The starting design is a minibinder of 89 residues, set against an NAD-binding protein from Halobacteria that may be one domain of a larger chain.

Target sequence: MTRRTILRDTLARTAGPPTLLVVSDSHAGSMLASAFEPTADVRLVTDHRSAAGQLPDGVQVTVGDVTSLETLADAVDADAAVVALRRDRQAVLVTQLLRTHFDLETVVAVLNDPQRREAVADIATTVVCGSTLLATELRREIERSLPAFEPA

Starting binder sequence: DRELIRKLLKIAKGKPTEKNIKKLRKPFRKRPDVSDEIKKLLDLVDEVYKRYKGSGDPKKLEKLRHLFETILYLFDNDDDDDDDRRRRR

Backbone model:
């Protein structure tokens, strides 16, 4: 209760709630935007209106080419960004645009291929490997559900 | 060919001058198989170089070097996938 609450209060200090930019072409981006909407000014950039789905009214949505500077213009005053794109090459490009063109200091990049981690390691604040997380969770579920696969 | 482009990228990374950066544009224009991501990163190189040249800011020079490292990484990986799937030569 204590440390998470303190961090949230610090981010929402006198300047109002922090602005979070989510750049995504999948449901993961929409789910993240919904999760942060109560405590942040969330801006979702996506190339599919359907991926925006049933978002809370408070989420500002921009639909367009997610690799275009014009579509990413809301990044100019964001406090942090999350890049969650299905194609790692596009995630690397957008991460560079956010860090270098828009000078965002905090960019979390989601990559599927861990070998591409080095492409953003010096520019992203944090790199999350989505395939590793998925495989880890699937392994845990199989081991829990199927005694034949339990580790010794 | 791709080896020439890789060499030009390494030279521009090590010494990011207008001359070395300009040398990259012609070979990439001739290669329709270079990804849109790399082309957009090259446009960003031009933008960052203009800002660096105007200010002399060492932080902009470091961003430029990271840009070239990213381009090199994507170029190396782009070649492997395309060669395996499209053709054998």
């Amino acid at each position: 209760m204590t440390r998470r609450t303190i961090l949230r209060d610090t981010l929402a200090r006198t300047a109002g709630p922090p602005t979070l930019l989510v750049v995504s072409d999948s449901h993961a981006g929409s789910m993240l935007a919904s999760a942060f909407e109560p405590t942040a000014d969330v801006r979702l950039v996506t190339d599919h209106r359907s991926a925006a789905g049933q978002l809370p009214d408070g989420v500002q949505v921009t639909v367009g080419d997610v690799t275009s500077l014009e579509t990413l213009a809301d990044a100019v005053d964001a406090d942090a960004a999350v890049v969650a794109l299905r194609r790692d090459r596009q995630a690397v490009l957008v991460t560079q645009l956010l860090r270098t063109h828009f000078d965002l200091e905090t960019v979390v990049a989601v990559l599927n291929d861990p070998q591409r981690r080095e492409a953003v390691a010096d520019i992203a604040t944090t790199v999350v490997c989505g395939s590793t997380l998925l495989a880890t969770e699937l392994r845990r579920e199989i081991e829990r559900s199927l005694p034949a696969f339990e580790p010794a | 060919d791709r080896e020439l482009i890789r060499k030009l990228l390494k030279i521009a990374k090590g010494k990011p001058t207008e001359k070395n950066i300009k040398k990259l544009r012609k070979p990439f224009r001739k290669r329709p198989d270079v990804s849109d991501e790399i082309k957009k990163l090259l446009d960003l190189v031009d933008e960052v170089y203009k800002r660096y040249k105007g200010s002399g800011d060492p932080k902009k020079l470091e961003k430029l070097r990271h840009l070239f490292e990213t381009i090199l990484y994507l170029f190396d990986n782009d070649d492997d996938d395309d060669d395996d799937r499209r053709r054998r030569r």

Binder helix 3 lies along the target helix running from R89 to H101. Helix 4 follows it and also reaches target Q115 to I123, while the acidic loop beyond meets target R89 and R116. All structures and outcomes here are computed, not measured. Each step makes its swaps on the incumbent, the best design so far, and is compared with it. Residues belong to the binder unless marked as the target's.

Step 1. H66 rests against target D122 and I123, while L74 touches target V92 and makes a backbone hydrogen bond with target R89. How would affinity compare after H66Y + L74Y?

Prediction: Much lower. Y66 keeps its neighbors and adds a backbone hydrogen bond with target Q96. Y74 lies against target R89 and V92 but loses the hydrogen bond. Either larger ring may crowd the interface.

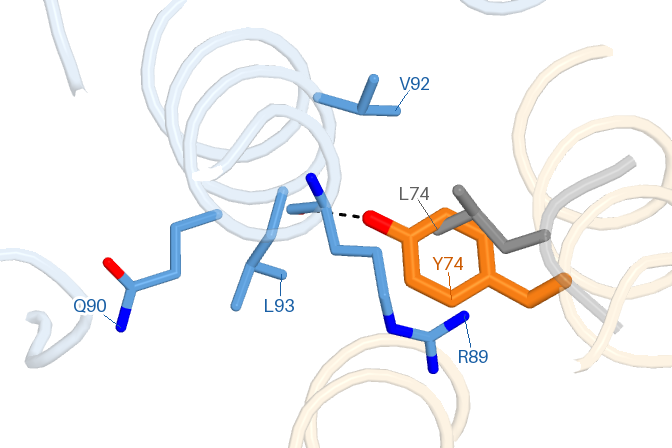
L74Y beside target R89, Q90, V92 and L93, with the old side chain gray, the new one orange and target residues blue. Only one of the repeated predictions is pictured each time, with dashes for its possible hydrogen bonds; the text follows the consensus of the predictions, so the two can differ.

Step 2. E47 touches and hydrogen-bonds to target H101, and L74 meets target R89 and V92. Is the binder improved by E47R + L74F?

Prediction: It appears not; binding worsens. R47 only grazes target L69 and H101. F74, like the tyrosine, loses the backbone hydrogen bond, suggesting that rings fit poorly here, though neither is tested alone.

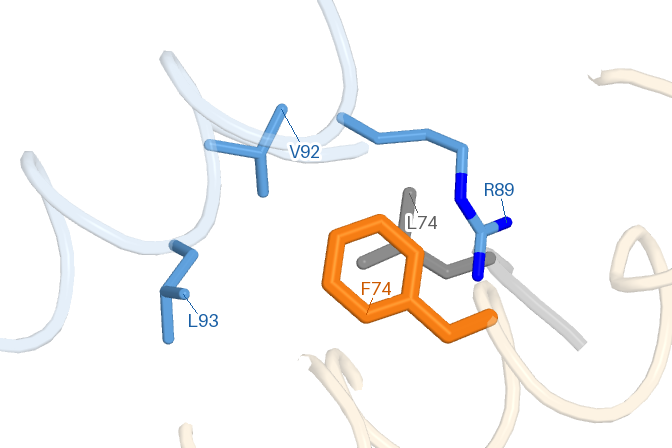
L74F with target R89, V92 and L93.

Step 3. E37 forms a salt bridge with target R89 and touches target Q90 and L93. Y73 lies against target R116 and A119 and hydrogen-bonds to the backbone of target Q115. Could E37Y + Y73D tighten the hold?

Prediction: No, the hold is far looser. Y37 hydrogen-bonds to target Q90 but cannot form the salt bridge. D73 pairs with target R116, which probably does not repay the loss of the ring's broad contact.

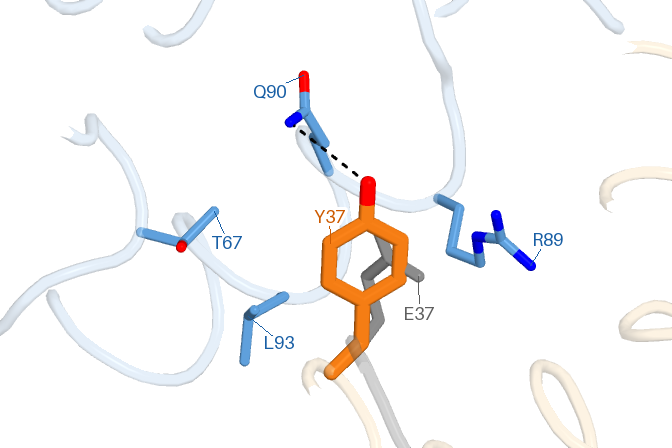
E37Y among target T67, R89, Q90 and L93.

Step 4. K40 pairs with target D65, hydrogen-bonds to target T67 and touches target L93. L44 nestles among target Q96, L97, T100 and H101. What would K40H + L44N do to affinity?

Prediction: It falls sharply. H40 retains only target L93, while N44 touches target L97 and hydrogen-bonds to target T100. Histidine lacks lysine's reach and dependable charge, and asparagine likely suits this partly greasy patch less well than leucine.

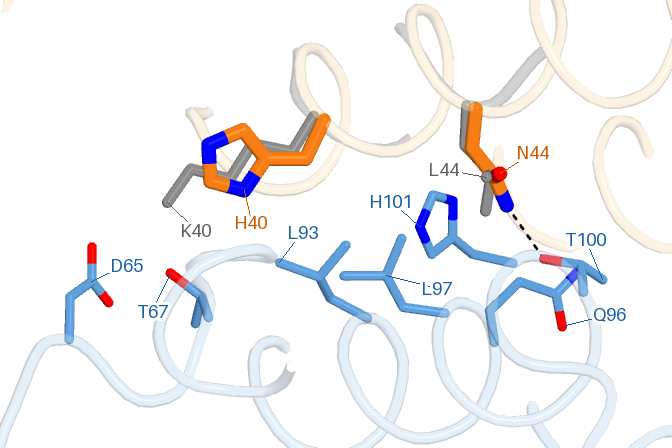
L44N and K40H with target D65, T67, L93, Q96, L97, T100 and H101.

Step 5. R51 hydrogen-bonds to the backbone of target T100 and pairs with target D103, while L67 leans on target Q96. Does R51Y + L67N improve the binder?

Prediction: It appears not; binding is far worse. Y51 finds no lasting partner, N67 hydrogen-bonds to target Q96 and touches target I123, and the binder shifts position. Losing the arginine's anchorage is a plausible cause, though the asparagine may contribute.

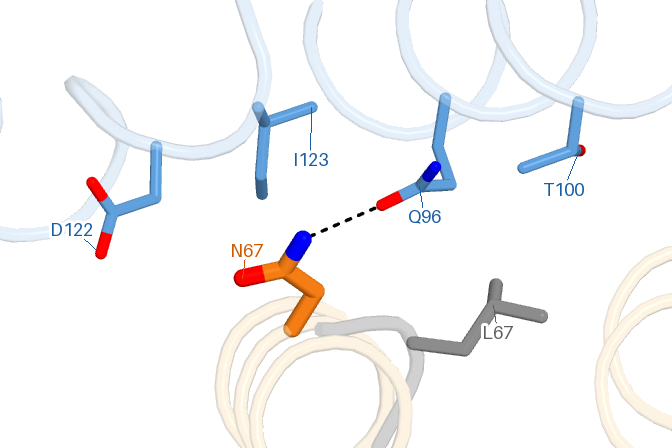
L67N with target Q96, T100, D122 and I123.

Step 6. V48 just brushes target T100, and L67 rests on target Q96. Could V48L + L67T give a firmer grip?

Prediction: Yes, a firmer grip, and this design becomes the incumbent. L48 reaches target T100, which L44 no longer touches. T67 hydrogen-bonds to target Q96, and R51 gains contact with target H101, including its backbone. Better filling and a polar partner for the glutamine may both help, but N67 made that bond too, so it alone guarantees nothing.

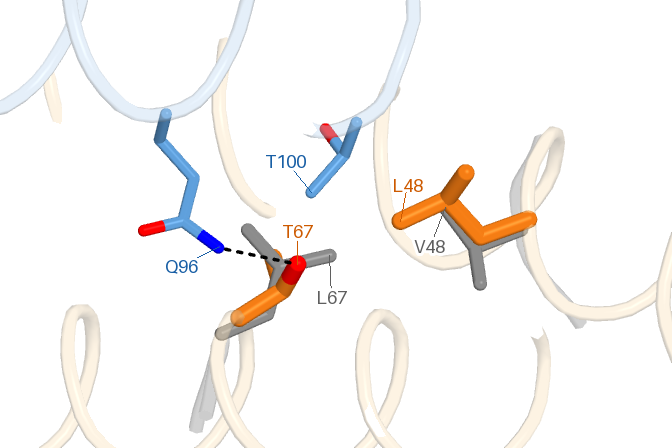
L67T and V48L with target Q96 and T100.

Step 7. S35 hydrogen-bonds to target R89, while D83 has no regular partner on the target. Where would S35A + D83E leave affinity?

Prediction: Lower. A35 touches target R89 but lacks the hydroxyl for a hydrogen bond, a likely cost, and E83 stays unengaged. R51 also loses its backbone bonds to target T100 and H101, a distant change that the local contacts do not explain.

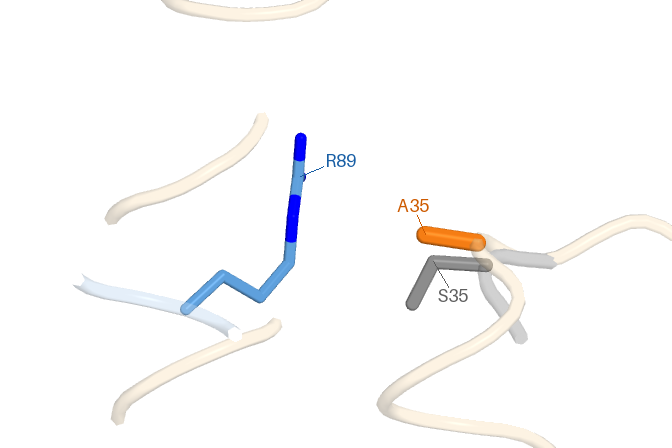
S35A next to target R89.

Step 8. E47 hydrogen-bonds to target H101, and E69 sits near the similarly negative target D122. Is E47D + E69L an improvement?

Prediction: It appears not; binding weakens. The shorter D47 scarcely reaches target H101, and L69 removes the charge repulsion but makes no lasting contact. R51 loses its bond to the backbone of target T100. Any of these changes could contribute.

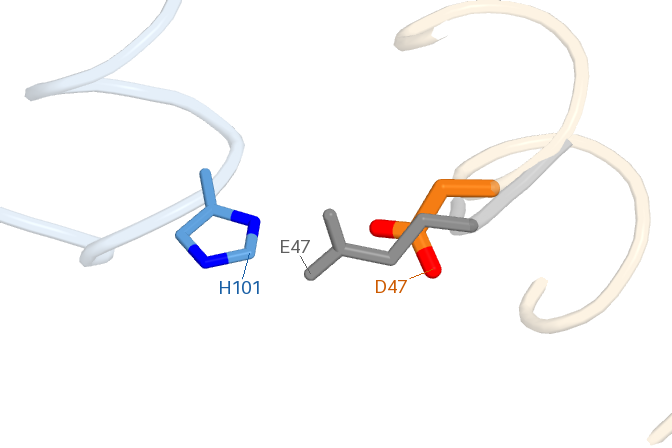
E47D next to target H101.

Step 9. K63 touches target T100 and pairs with target D103, whereas D79 makes no consistent contact. Could K63S + D79W strengthen the hold?

Prediction: No, the hold stays similar, and the incumbent remains. S63 still touches target T100, and K60 takes over the salt bridge. W79 spreads across target D88, R89, V92, R116 and A119, but Y73 loses target R116 and D78 its salt bridge with target R89. Gains and losses may cancel.

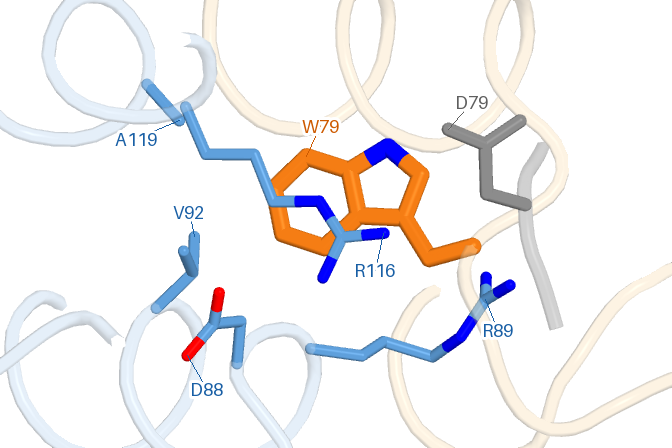
D79W among target D88, R89, V92, R116 and A119.

Step 10. R29 lies away from the interface, and H66 rests against target D122 and I123. How would a version with R29D + H66S compare in affinity?

Prediction: Higher, making it the new incumbent, with V48L and L67T retained. S66 hydrogen-bonds to target Q96, and E69 no longer sits close to target D122. A small polar side chain may let helix 4 settle more comfortably, consistent with the poor showing of the Y66 design. D29 makes no steady contact, though an indirect effect is possible.

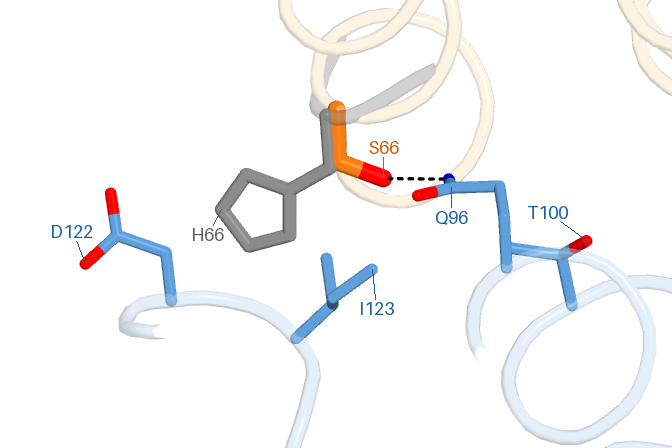
H66S with target Q96, T100, D122 and I123.

Step 11. E37 pairs with target R89 and touches target Q90 and L93, while K63 touches target T100 and pairs with target D103. Is the binder better for E37V + K63F?

Prediction: It appears not; binding declines. V37 touches target R89 and L93 without a salt bridge. F63 lies against target R99, T100 and D103, while K59 and K60 supply replacement charge pairs. That compensation points toward the missing glutamate, although E69 also returns close to target D122.

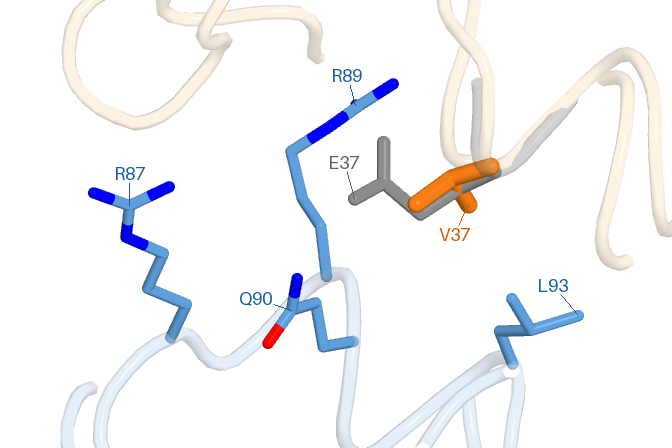
E37V with target R87, R89, Q90 and L93.

Step 12. D36 skims target T67, and E47 hydrogen-bonds to target H101. Could D36E + E47T make the hold tighter?

Prediction: No, it stays about the same, so neither swap is kept. E36 has no lasting contact and T47 hardly meets target H101, but L44 and R51 now touch that histidine. The bond from E47 thus seems dispensable, and its loss alone may not explain steps 2 and 8.

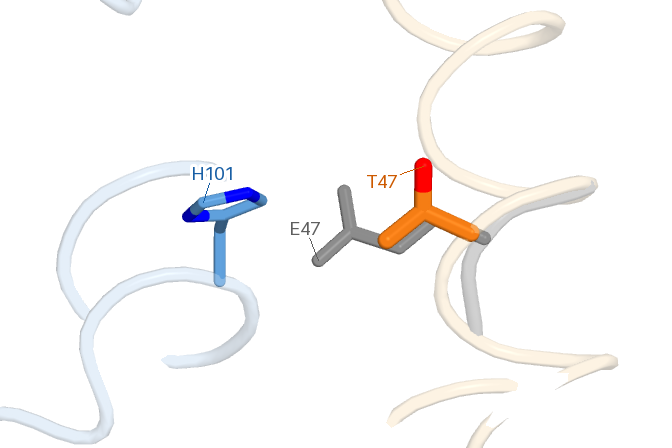
E47T next to target H101.

Step 13. In the acidic loop, D78 grazes target R89 and D81 rests against it. How would affinity respond to D78Q + D81E?

Prediction: It is roughly unchanged, and the incumbent stands. Neither new residue holds a contact with the target, suggesting that the old ones contribute little.

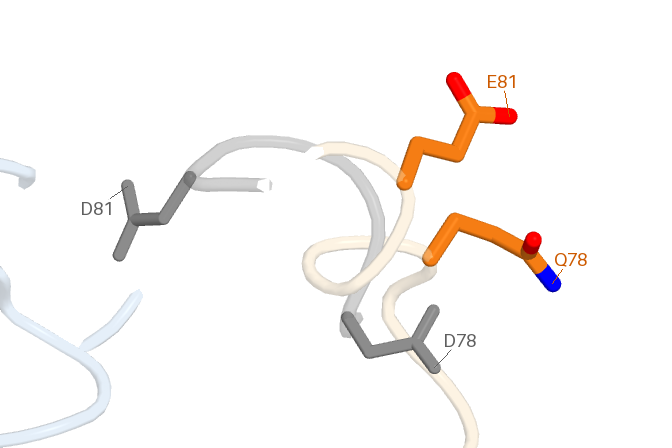
D81E and D78Q, with the old binder laid onto the new pose and no target residue near enough to draw.

Step 14. E37 forms a salt bridge with target R89, and K40 forms one with target D65 while hydrogen-bonding to target T67. Does E37R + K40T improve the binder?

Prediction: It appears not; binding is much weaker. R37 puts positive charge beside target R89, and T40 keeps only nonpolar contacts, with target L93 and L97. S35 and L74 lose their hydrogen bonds to target R89. Broken charge pairing is the likely cause, despite a new salt bridge from D80 to that arginine.

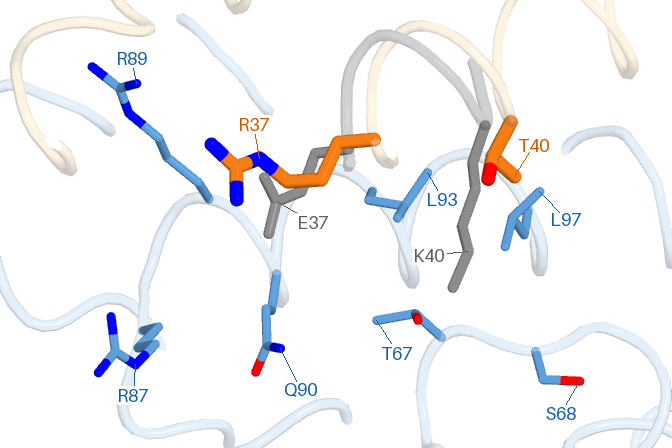
E37R and K40T with target T67, S68, R87, R89, Q90, L93 and L97.

Step 15. D80 brushes target R116, and D81 touches target R89. Could D80E + D81N tighten the grip?

Prediction: No, the grip stays similar, and the swaps are dropped. Neither new residue engages the target steadily, while D78 pairs with target R89. The loop's aspartates seem able to stand in for one another.

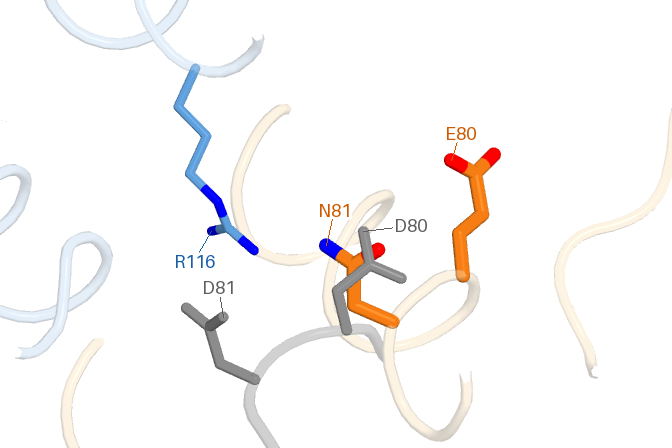
D80E and D81N near target R116, with the old binder laid onto the new pose.

The best design overall comes from step 10 and carries R29D + V48L + H66S + L67T. It is predicted to bind better than the start, and its interface is modelled with confidence.

Final binder sequence: DRELIRKLLKIAKGKPTEKNIKKLRKPFDKRPDVSDEIKKLLDLVDELYKRYKGSGDPKKLEKLRSTFETILYLFDNDDDDDDDRRRRR

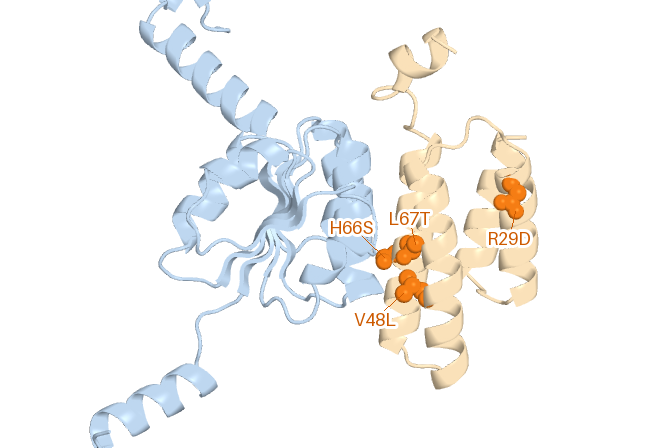
The final complex, with the target pale blue, the binder pale orange and side chains that differ from the start as orange spheres.

Because the swaps come in pairs, each position's role remains an inference. The predictions favor a binder that matches the target's charges, with acidic E37 and the S35 hydroxyl beside target R89, and the long, basic K40 reaching target D65. They favor leucines at 41, 44, 48 and 74 along the target stretch from V92 to T100, and small hydroxyl side chains at 66, 67 and 70 around target Q96. R51 bonds to the backbone of target T100 and H101, Y73 covers target R116 and A119, and a lysine at or near 63 serves target D103.

Position 47 accepts threonine, and the acidic loop tolerates modest changes. The predictions argue against rings at 66 or 74, a small polar residue at 44, loss of R51 or Y73, and above all giving up the charges at 37 and 40 or placing a positive residue beside target R89.